Client: What is the starting design, and how does it sit?

The target is a TNase-like domain-containing protein from Gemmataceae: MIPLLYVFALCTAIDGDTLRCGDERVRLARIDSVERGQPGFQEAKDAMRLMIEGKEVRCYVRKREKYGRLLGECGTAETPSLSDAMLDRGLAEPYRGKP

The binder is a nanobody: DVQLVESGGGLVQAGGSLRLSCAASGFTFGSYAMYWGRQAPGKGREWVSGINSDGDNTAYASSVKGRFTISRDNAKNTLYLQMNNLKPEDTALYYCVKVTPTFDSDGNPKAEEEYWGQGTQVTVSS

Structure prediction before any mutation:
């Protein structure tokens, strides 16, 4: 199945691995970021926000989860893979159970 | 060669409706997600809507959600956009778009090839 492209003009960070883009929430499938209440949460969220605020975000979505959250991978022109950027900065870990 | 030919544009009053069509050839239409894009006067190109290869998953820009409906007929190699409750800000050249990403070993899009048709003009008067 080829993922479906979504292009968003306005996104904010919910946390280091989840975006809010208009009325959609998008979960970055390849990573797990630090959970709320753990050390580094705000740093991860701030890093994500700085990568996406004011920029067009392109997401390839493989599915819509049960409660409506989109699952996929996203990037901007400046940061082609948000997941790679978070991994490279040590602000997320690879999601377990994925190749 | 990929060919995408749009039709169905025109002049319509605000609140009106139009149905756009895109005849596709040069590739296996039913194997690819397809998209509509548009370009308003003096603005860059804007993604409008997308539909997966079998038609059971659709996506819309927030500005058109609830008013526009994307659909496809794979037997006829045709993509459609039903546009209802049109507004002056919908005035644009509308394009049928094929996006063909490649993915690296980690699953990230590595390169994208975009094929855009010639477009069909939609003009919404107030």
């Amino acid at each position: 199945m080829i993922p479906l492209l979504y292009v968003f003009a306005l996104c904010t960070a919910i946390d280091g691995d989840t975006l809010r883009c208009g009325d959609e929430r998008v979960r970055l499938a390849r990573i797990d970021s630090v959970e709320r209440g753990q050390p580094g949460f705000q740093e991860a969220k701030d890093a994500m926000r700085l990568m996406i605020e004011g920029k067009e975000v392109r997401c390839y979505v493989r599915k819509r989860e049960k409660y409506g959250r989109l699952l996929g991978e996203c990037g901007t022109a400046e940061t082609p893979s948000l997941s790679d950027a978070m991994l490279d900065r040590g602000l997320a870990e690879p999601y377990r159970g994925k190749p | 060669d990929v060919q995408l030919v749009e039709s169905g544009g025109g002049l319509v009053q605000a609140g009106g409706s139009l149905r756009l069509s895109c005849a596709a050839s040069g590739f296996t239409f039913g194997s690819y997600a397809m998209y509509w894009g548009r370009q308003a006067p003096g603005k860059g190109r804007e993604w409008v809507s997308g539909i997966n290869s079998d038609g059971d998953n659709t996506a819309y820009a927030s500005s058109v959600k609830g008013r526009f409906t994307i659909s496809r007929d794979n037997a006829k190699n045709t993509l459609y956009l039903q546009m209802n409750n049109l507004k002056p800000e919908d005035t644009a050249l509308y394009y049928c778009v094929k996006v063909t990403p490649t993915f690296d070993s980690d699953g990230n899009p590595k390169a994208e090839e975009e094929y855009w048709g010639q477009g069909t003009q939609v003009t919404v008067s107030s």

Consultant: All structures and binding effects here come from computation, not measurement. Numbering runs sequentially along each chain. The binder's Tyr35, Trp47 and Ala59 lie along the target's strand from Leu4 to Val7. Its CDR3 loop covers target Tyr60, forms salt bridges with Arg58 and reaches Arg30 and Asp84.

Client: What do G50R, N57Y and N108Y do in the first round?

Consultant: In CDR2, Gly50 and Asn57 graze target Leu4, while CDR3's Asn108 hydrogen-bonds to target Arg30, Ser81 and Asp84. Predicted affinity falls steeply, and no reliable pose emerges. Arginine may not fit where glycine sat, but the replacements cannot be separated.

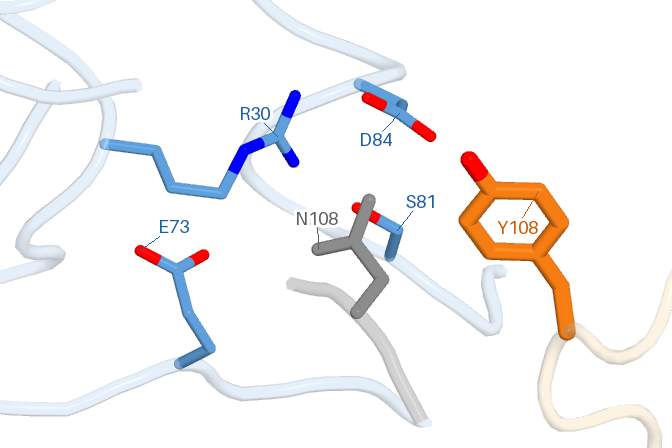
N108Y overlaid on the earlier pose near Arg30, Ser81 and Asp84, with the old side chain gray, the new orange and target residues blue. These views use one predicted model apiece and draw its polar contacts as dashes; the text follows the consensus of the predictions, so the two can differ.

Client: And N57M with S105D?

Consultant: Asn57 only brushes target Leu4, and CDR3's Ser105 has no lasting contact. The pair ranks higher, becoming the best design so far. Met57 nestles against target Leu4, Tyr6, Val61 and Lys63, while Asp105 stays free. A flexible, greasy side chain filling that patch is the likely reason.

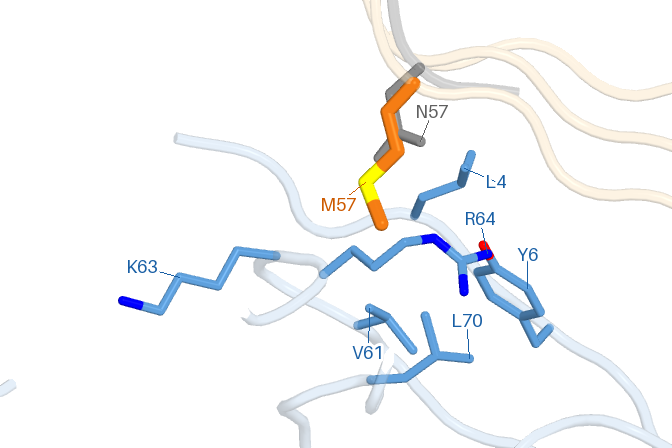
N57M with target Leu4, Tyr6, Val61 and Lys63.

Client: What if Y32F, G50W and D106W are added?

Consultant: CDR1's Tyr32 rests on target Ile2, Gly50 skims Leu4, and Asp106's backbone hydrogen-bonds to Arg30. This set is predicted to be very harmful and yields no dependable pose. Crowding at position 50 is again plausible, though unproven.

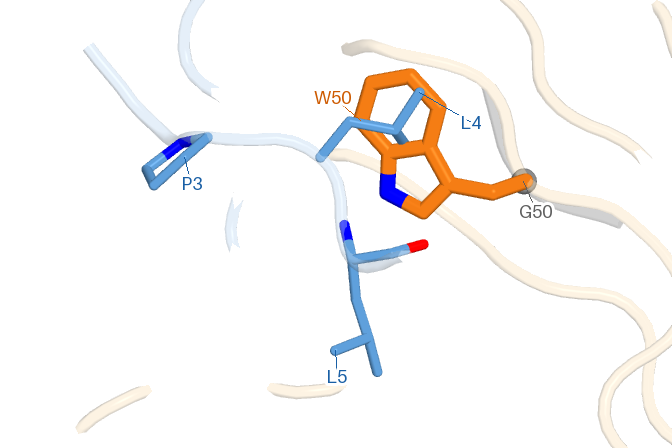
G50W overlaid on the earlier pose beside target Pro3, Leu4 and Leu5.

Client: How about G107Q, N108D and E114Q, all in CDR3?

Consultant: Gly107 grazes target Glu73, Asn108 bonds to Arg30, Ser81 and Asp84, and Glu114 pairs with Arg58. The ranking is essentially unchanged, so these are not kept. Gln107 hydrogen-bonds to target Arg62. Asp108 forms a salt bridge with Arg30 but sits near acidic Glu73 and Asp84, and Gln114 gives up the Arg58 bridge. Gains and losses may cancel.

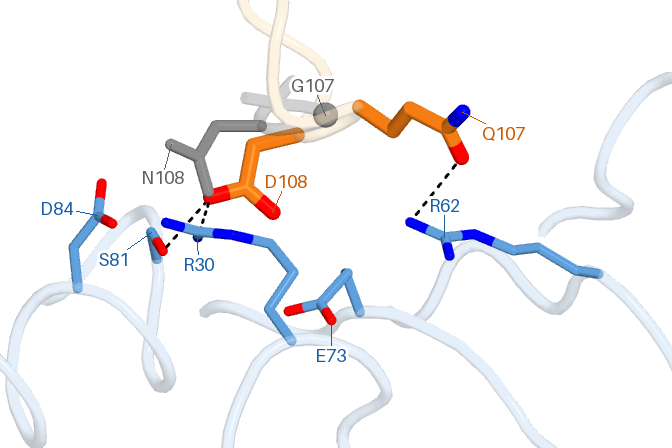
N108D and G107Q with target Arg30, Arg62, Glu73 and Asp84.

Client: What happens with I51H and P101L?

Consultant: CDR2's Ile51 hardly touches target Leu4, and CDR3's Pro101 lies against Tyr60. The variant ranks far worse, with no trustworthy pose. Proline restricts the backbone, so losing it may loosen the loop over that tyrosine.

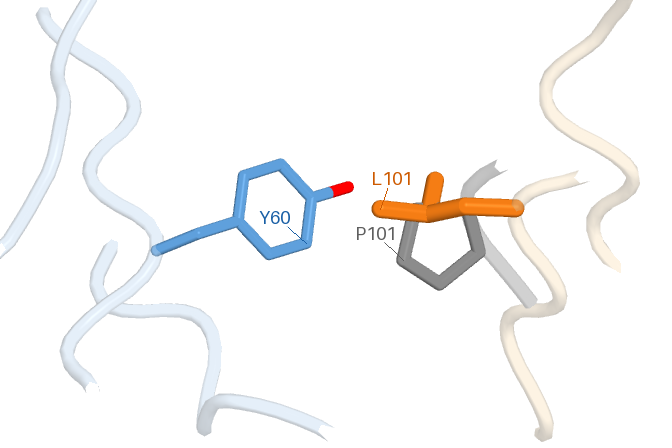
P101L overlaid on the earlier pose beside target Tyr60.

Client: And I51H with F103Y and P109I?

Consultant: Ile51 grazes target Leu4; in CDR3, Phe103 contacts Pro3 and Tyr60, and Pro109 also meets Tyr60. Predicted affinity rises, and all three carry forward. Ile109 keeps the Tyr60 contact, His51 and Tyr103 touch only lightly, and binder Asn52 takes over from Met57 against Leu4. These contacts do not explain the gain. Since His51 is tolerated here, P101L is the likelier culprit in the previous round.

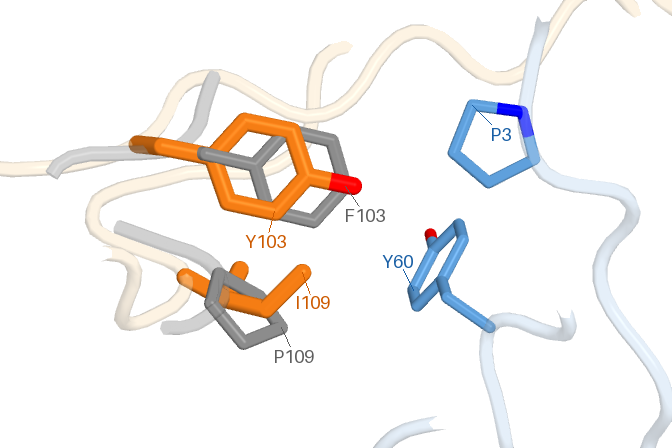
F103Y and P109I with target Pro3 and Tyr60.

Client: What about S53G, G55N and K110V?

Consultant: CDR2's Ser53 brushes target Ile2, while nearby Gly55 and CDR3's Lys110 have no stable partner. This ranks better and becomes the best design so far. Only Asn55 reaches the target, grazing Met1, and binder Met57 shifts from Tyr6 back to Leu4. With so little new contact, a change in loop shape is only a guess.

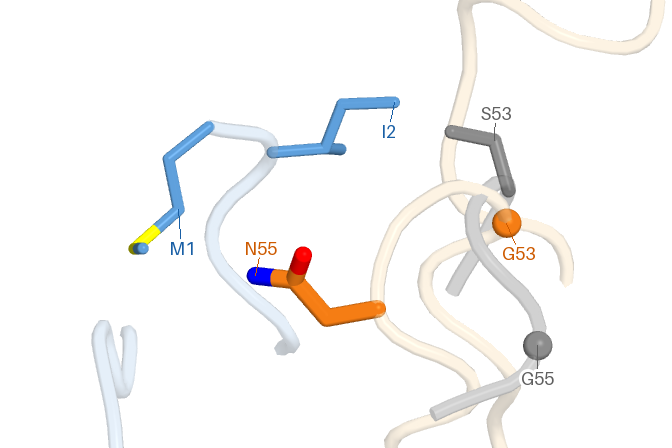
S53G and G55N with target Met1 and Ile2.

Client: How do A59S, Y103M and N108Y fare?

Consultant: CDR2's Ala59 sits against target Leu4 and Tyr6, Tyr103 skims Pro3, and Asn108 hydrogen-bonds to Arg30. Together they rank much lower. Yet Met103 meets Pro3, Tyr108 bonds to Arg30 and Asp84, and Ser59 bonds to Leu5's backbone. Binder Trp47 loses its own bond to that backbone, so serine may disturb the fit along the strand.

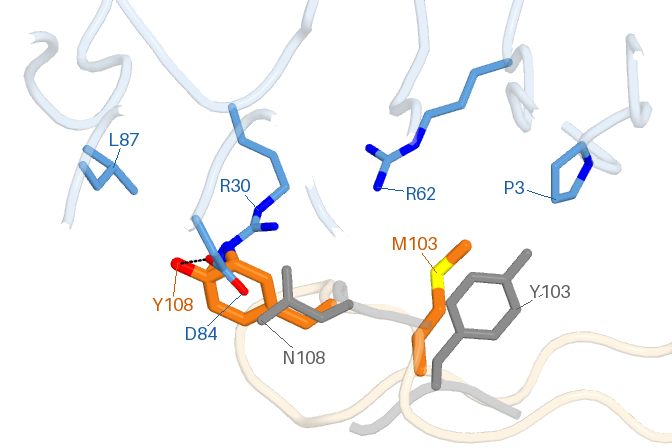
N108Y and Y103M with target Pro3, Arg30 and Asp84.

Client: And N55Y, P101F and E114I?

Consultant: Asn55 barely reaches target Met1, Pro101 rests on Tyr60, and Glu114 pairs with Arg58. Predicted affinity falls sharply, leaving the pose uncertain. Losing the proline is again suspect, though isoleucine also cannot form a salt bridge.

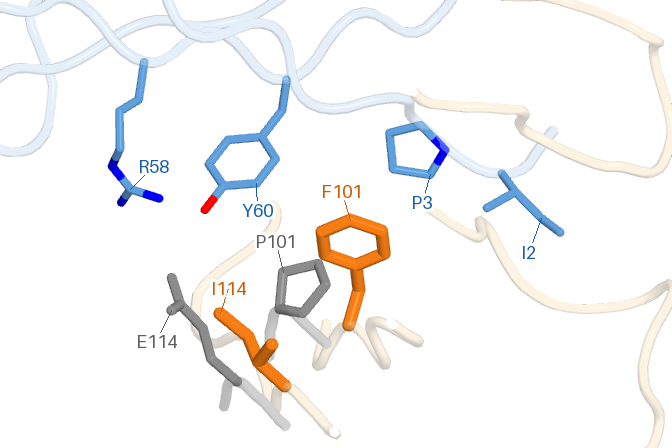
P101F and E114I with target Pro3, Arg58 and Tyr60.

Client: What comes of A33F, V99L and I109V?

Consultant: CDR1's Ala33 lightly touches target Ile2, Pro3 and Leu4. In CDR3, Val99 grazes Leu5 and Tyr60, and Ile109 leans on Tyr60. The result ranks far lower, without a credible pose. Phenylalanine is the largest size change and may crowd the target's N-terminal stretch.

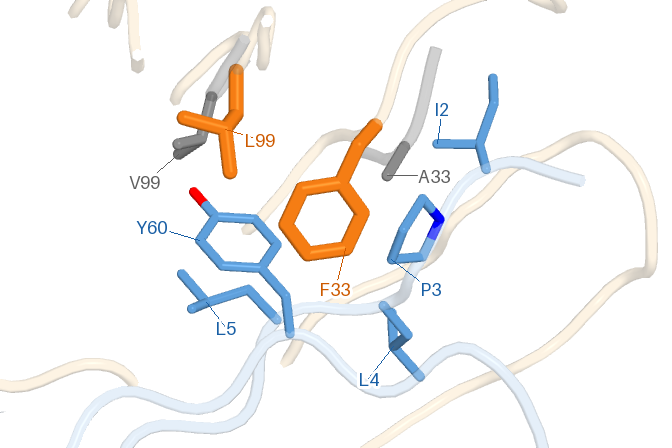
A33F and V99L with target Ile2, Pro3, Leu4, Leu5 and Tyr60.

Client: What about Y35H, N55V and A59L?

Consultant: CDR1's Tyr35 lies over target Leu4 and Leu5 and hydrogen-bonds to Leu5's backbone. Asn55 skims Met1, and Ala59 meets Leu4 and Tyr6. These replacements are predicted to be severely harmful, and no firm pose results. Histidine may be too short for tyrosine's bond, and leucine too large for alanine's place.

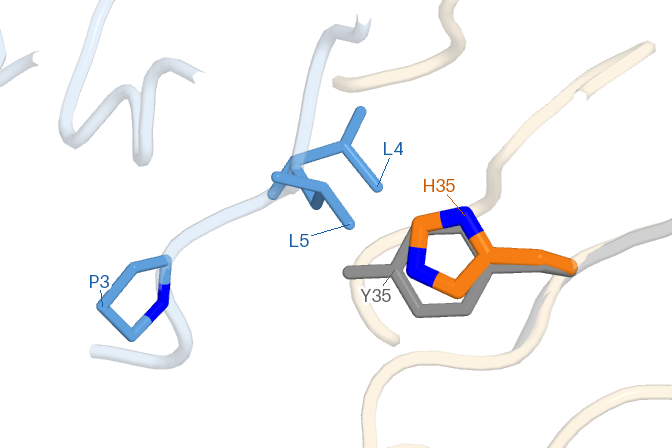
Y35H overlaid on the earlier pose beside target Leu4 and Leu5.

Client: And T58L with N108Y?

Consultant: CDR2's Thr58 hydrogen-bonds through its backbone to target Tyr6, and Asn108 bonds to Arg30. The pair ranks much worse. Leu58 merely grazes Leu4, and Tyr108 lies against Arg30 without bonding. The lost hydrogen bonds could explain it. Every variant with Tyr108 has fared badly, though always alongside other replacements.

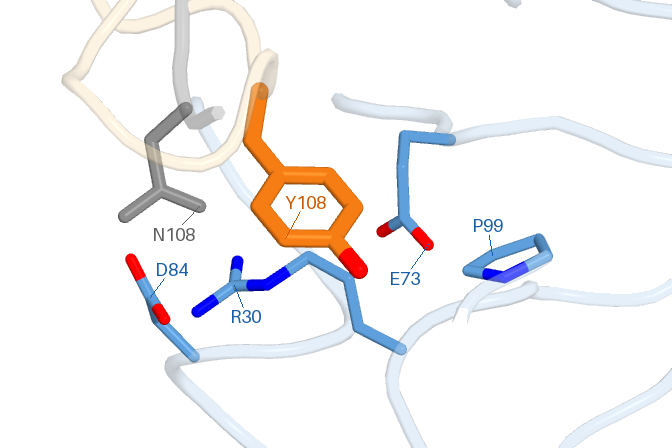
N108Y with target Arg30, Glu73 and Asp84.

Client: What do G50S, D54V and N55Y do to CDR2?

Consultant: Gly50 brushes target Leu4, Asp54 contacts Ile2 and bonds to its backbone, and Asn55 grazes Met1. Predicted affinity falls a long way, and the pose is unreliable. Valine cannot make that side-chain bond, and even serine may be too large at position 50.

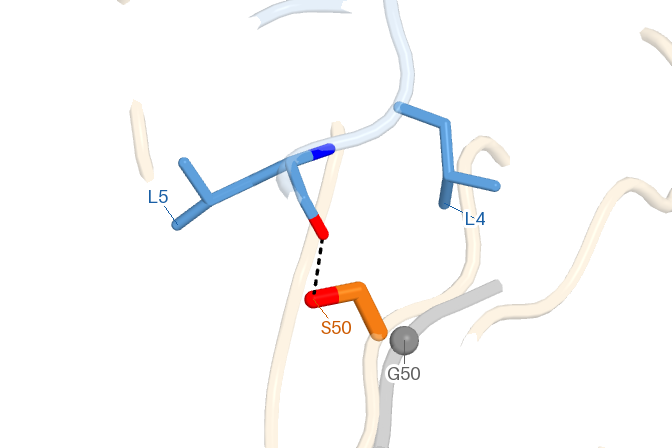
G50S with target Leu4 and Leu5.

Client: How about A33P, N52L and V99K?

Consultant: Ala33 skims target Ile2 through Leu4, and Val99 skims Leu5 and Tyr60. Asn52 contacts Ile2 and Leu4, hydrogen-bonding to Ile2's backbone. This design ranks far worse. Pro33 meets Ile2, but Leu52 keeps only Leu4, and Lys99 brings positive charge near target Arg58. Salt bridges from binder Lys65 and Glu114 also vanish. Repulsion and the lost backbone bond probably contribute.

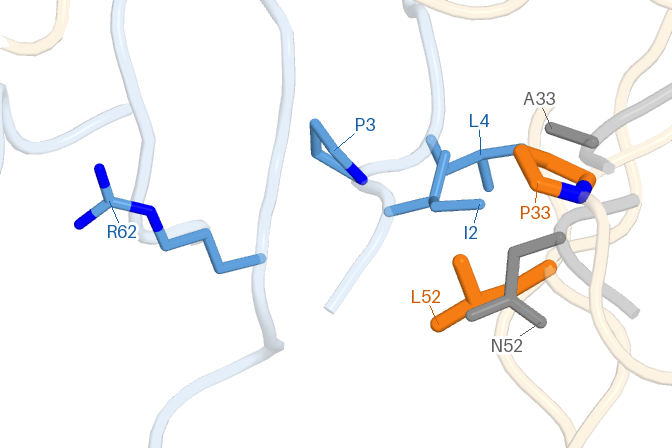
N52L and A33P with target Ile2, Pro3 and Leu4.

Client: And V99L with N108R?

Consultant: Val99 barely meets target Leu5 and Tyr60, and Asn108 bonds to Arg30. The pair is predicted to be helpful and gives the best design so far. Leu99 settles against Tyr60, Arg108 forms a salt bridge with Asp84 despite neighboring Arg30, and binder Pro101 and Tyr103 close onto Pro3. Either replacement could be responsible. The Lys65 and Glu114 bridges vanish here too, so they look dispensable. Leu99's fit also strengthens the earlier suspicion of A33F.

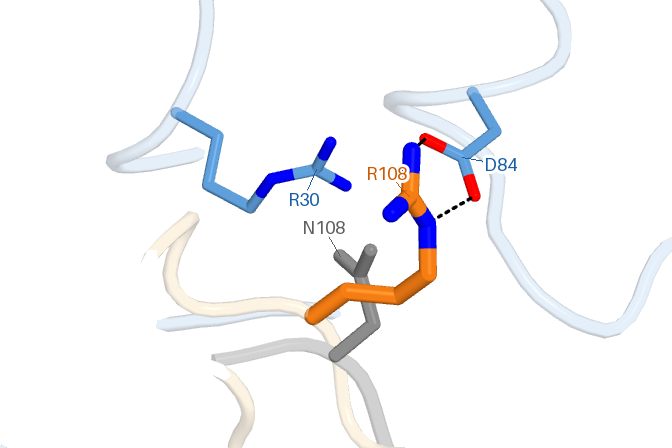
N108R with target Arg30 and Asp84.

Client: What about D54V and A59F?

Consultant: Asp54 now has no persistent contact, and Ala59 rests on target Tyr6. The variant ranks much lower, with no convincing pose. Serine, leucine and phenylalanine at 59 have all accompanied large losses, suggesting tight space, although both variants with Val54 also fared badly.

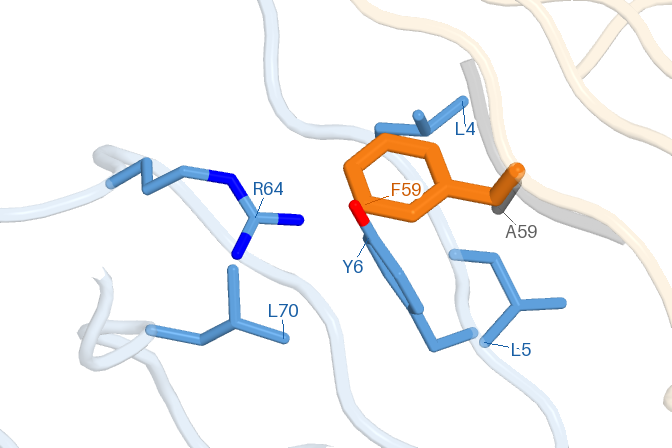
A59F overlaid on the earlier pose beside target Leu4, Leu5 and Tyr6.

Client: Which design is best overall?

Consultant: The one combining N57M, S105D, I51H, F103Y, P109I, S53G, G55N, K110V, V99L and N108R. It ranks far above the start, with a confidently predicted interface.

Its sequence is: DVQLVESGGGLVQAGGSLRLSCAASGFTFGSYAMYWGRQAPGKGREWVSGHNGDNDMTAYASSVKGRFTISRDNAKNTLYLQMNNLKPEDTALYYCVKLTPTYDDDGRIVAEEEYWGQGTQVTVSS

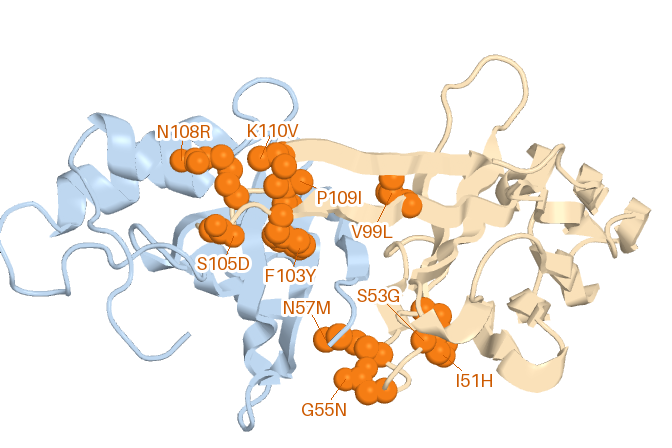
The final complex, with the target pale blue, the binder pale orange and changed side chains as orange spheres.

Client: So what does this target want from a binder?

Consultant: The predictions favor nonpolar cover for the target's stretch from Ile2 to Val7, supplied by binder Tyr35, Trp47 and Met57. Hydrogen bonds secure it, from binder Tyr35, Asn52 and Thr58's backbone to target Leu5, Ile2 and Tyr6 respectively. Target Tyr60 suits a hydrophobic surround of Leu99, Pro101 and Ile109. Acidic Glu112 bonds to that tyrosine and pairs with target Arg58, while Arg108 complements target Asp84.

They disfavor enlarging binder Ala33, Gly50 or Ala59, replacing Pro101 or Tyr35, and introducing valine at 54, lysine at 99 or tyrosine at 55 or 108. No replacement was tried alone, so these preferences remain inferences.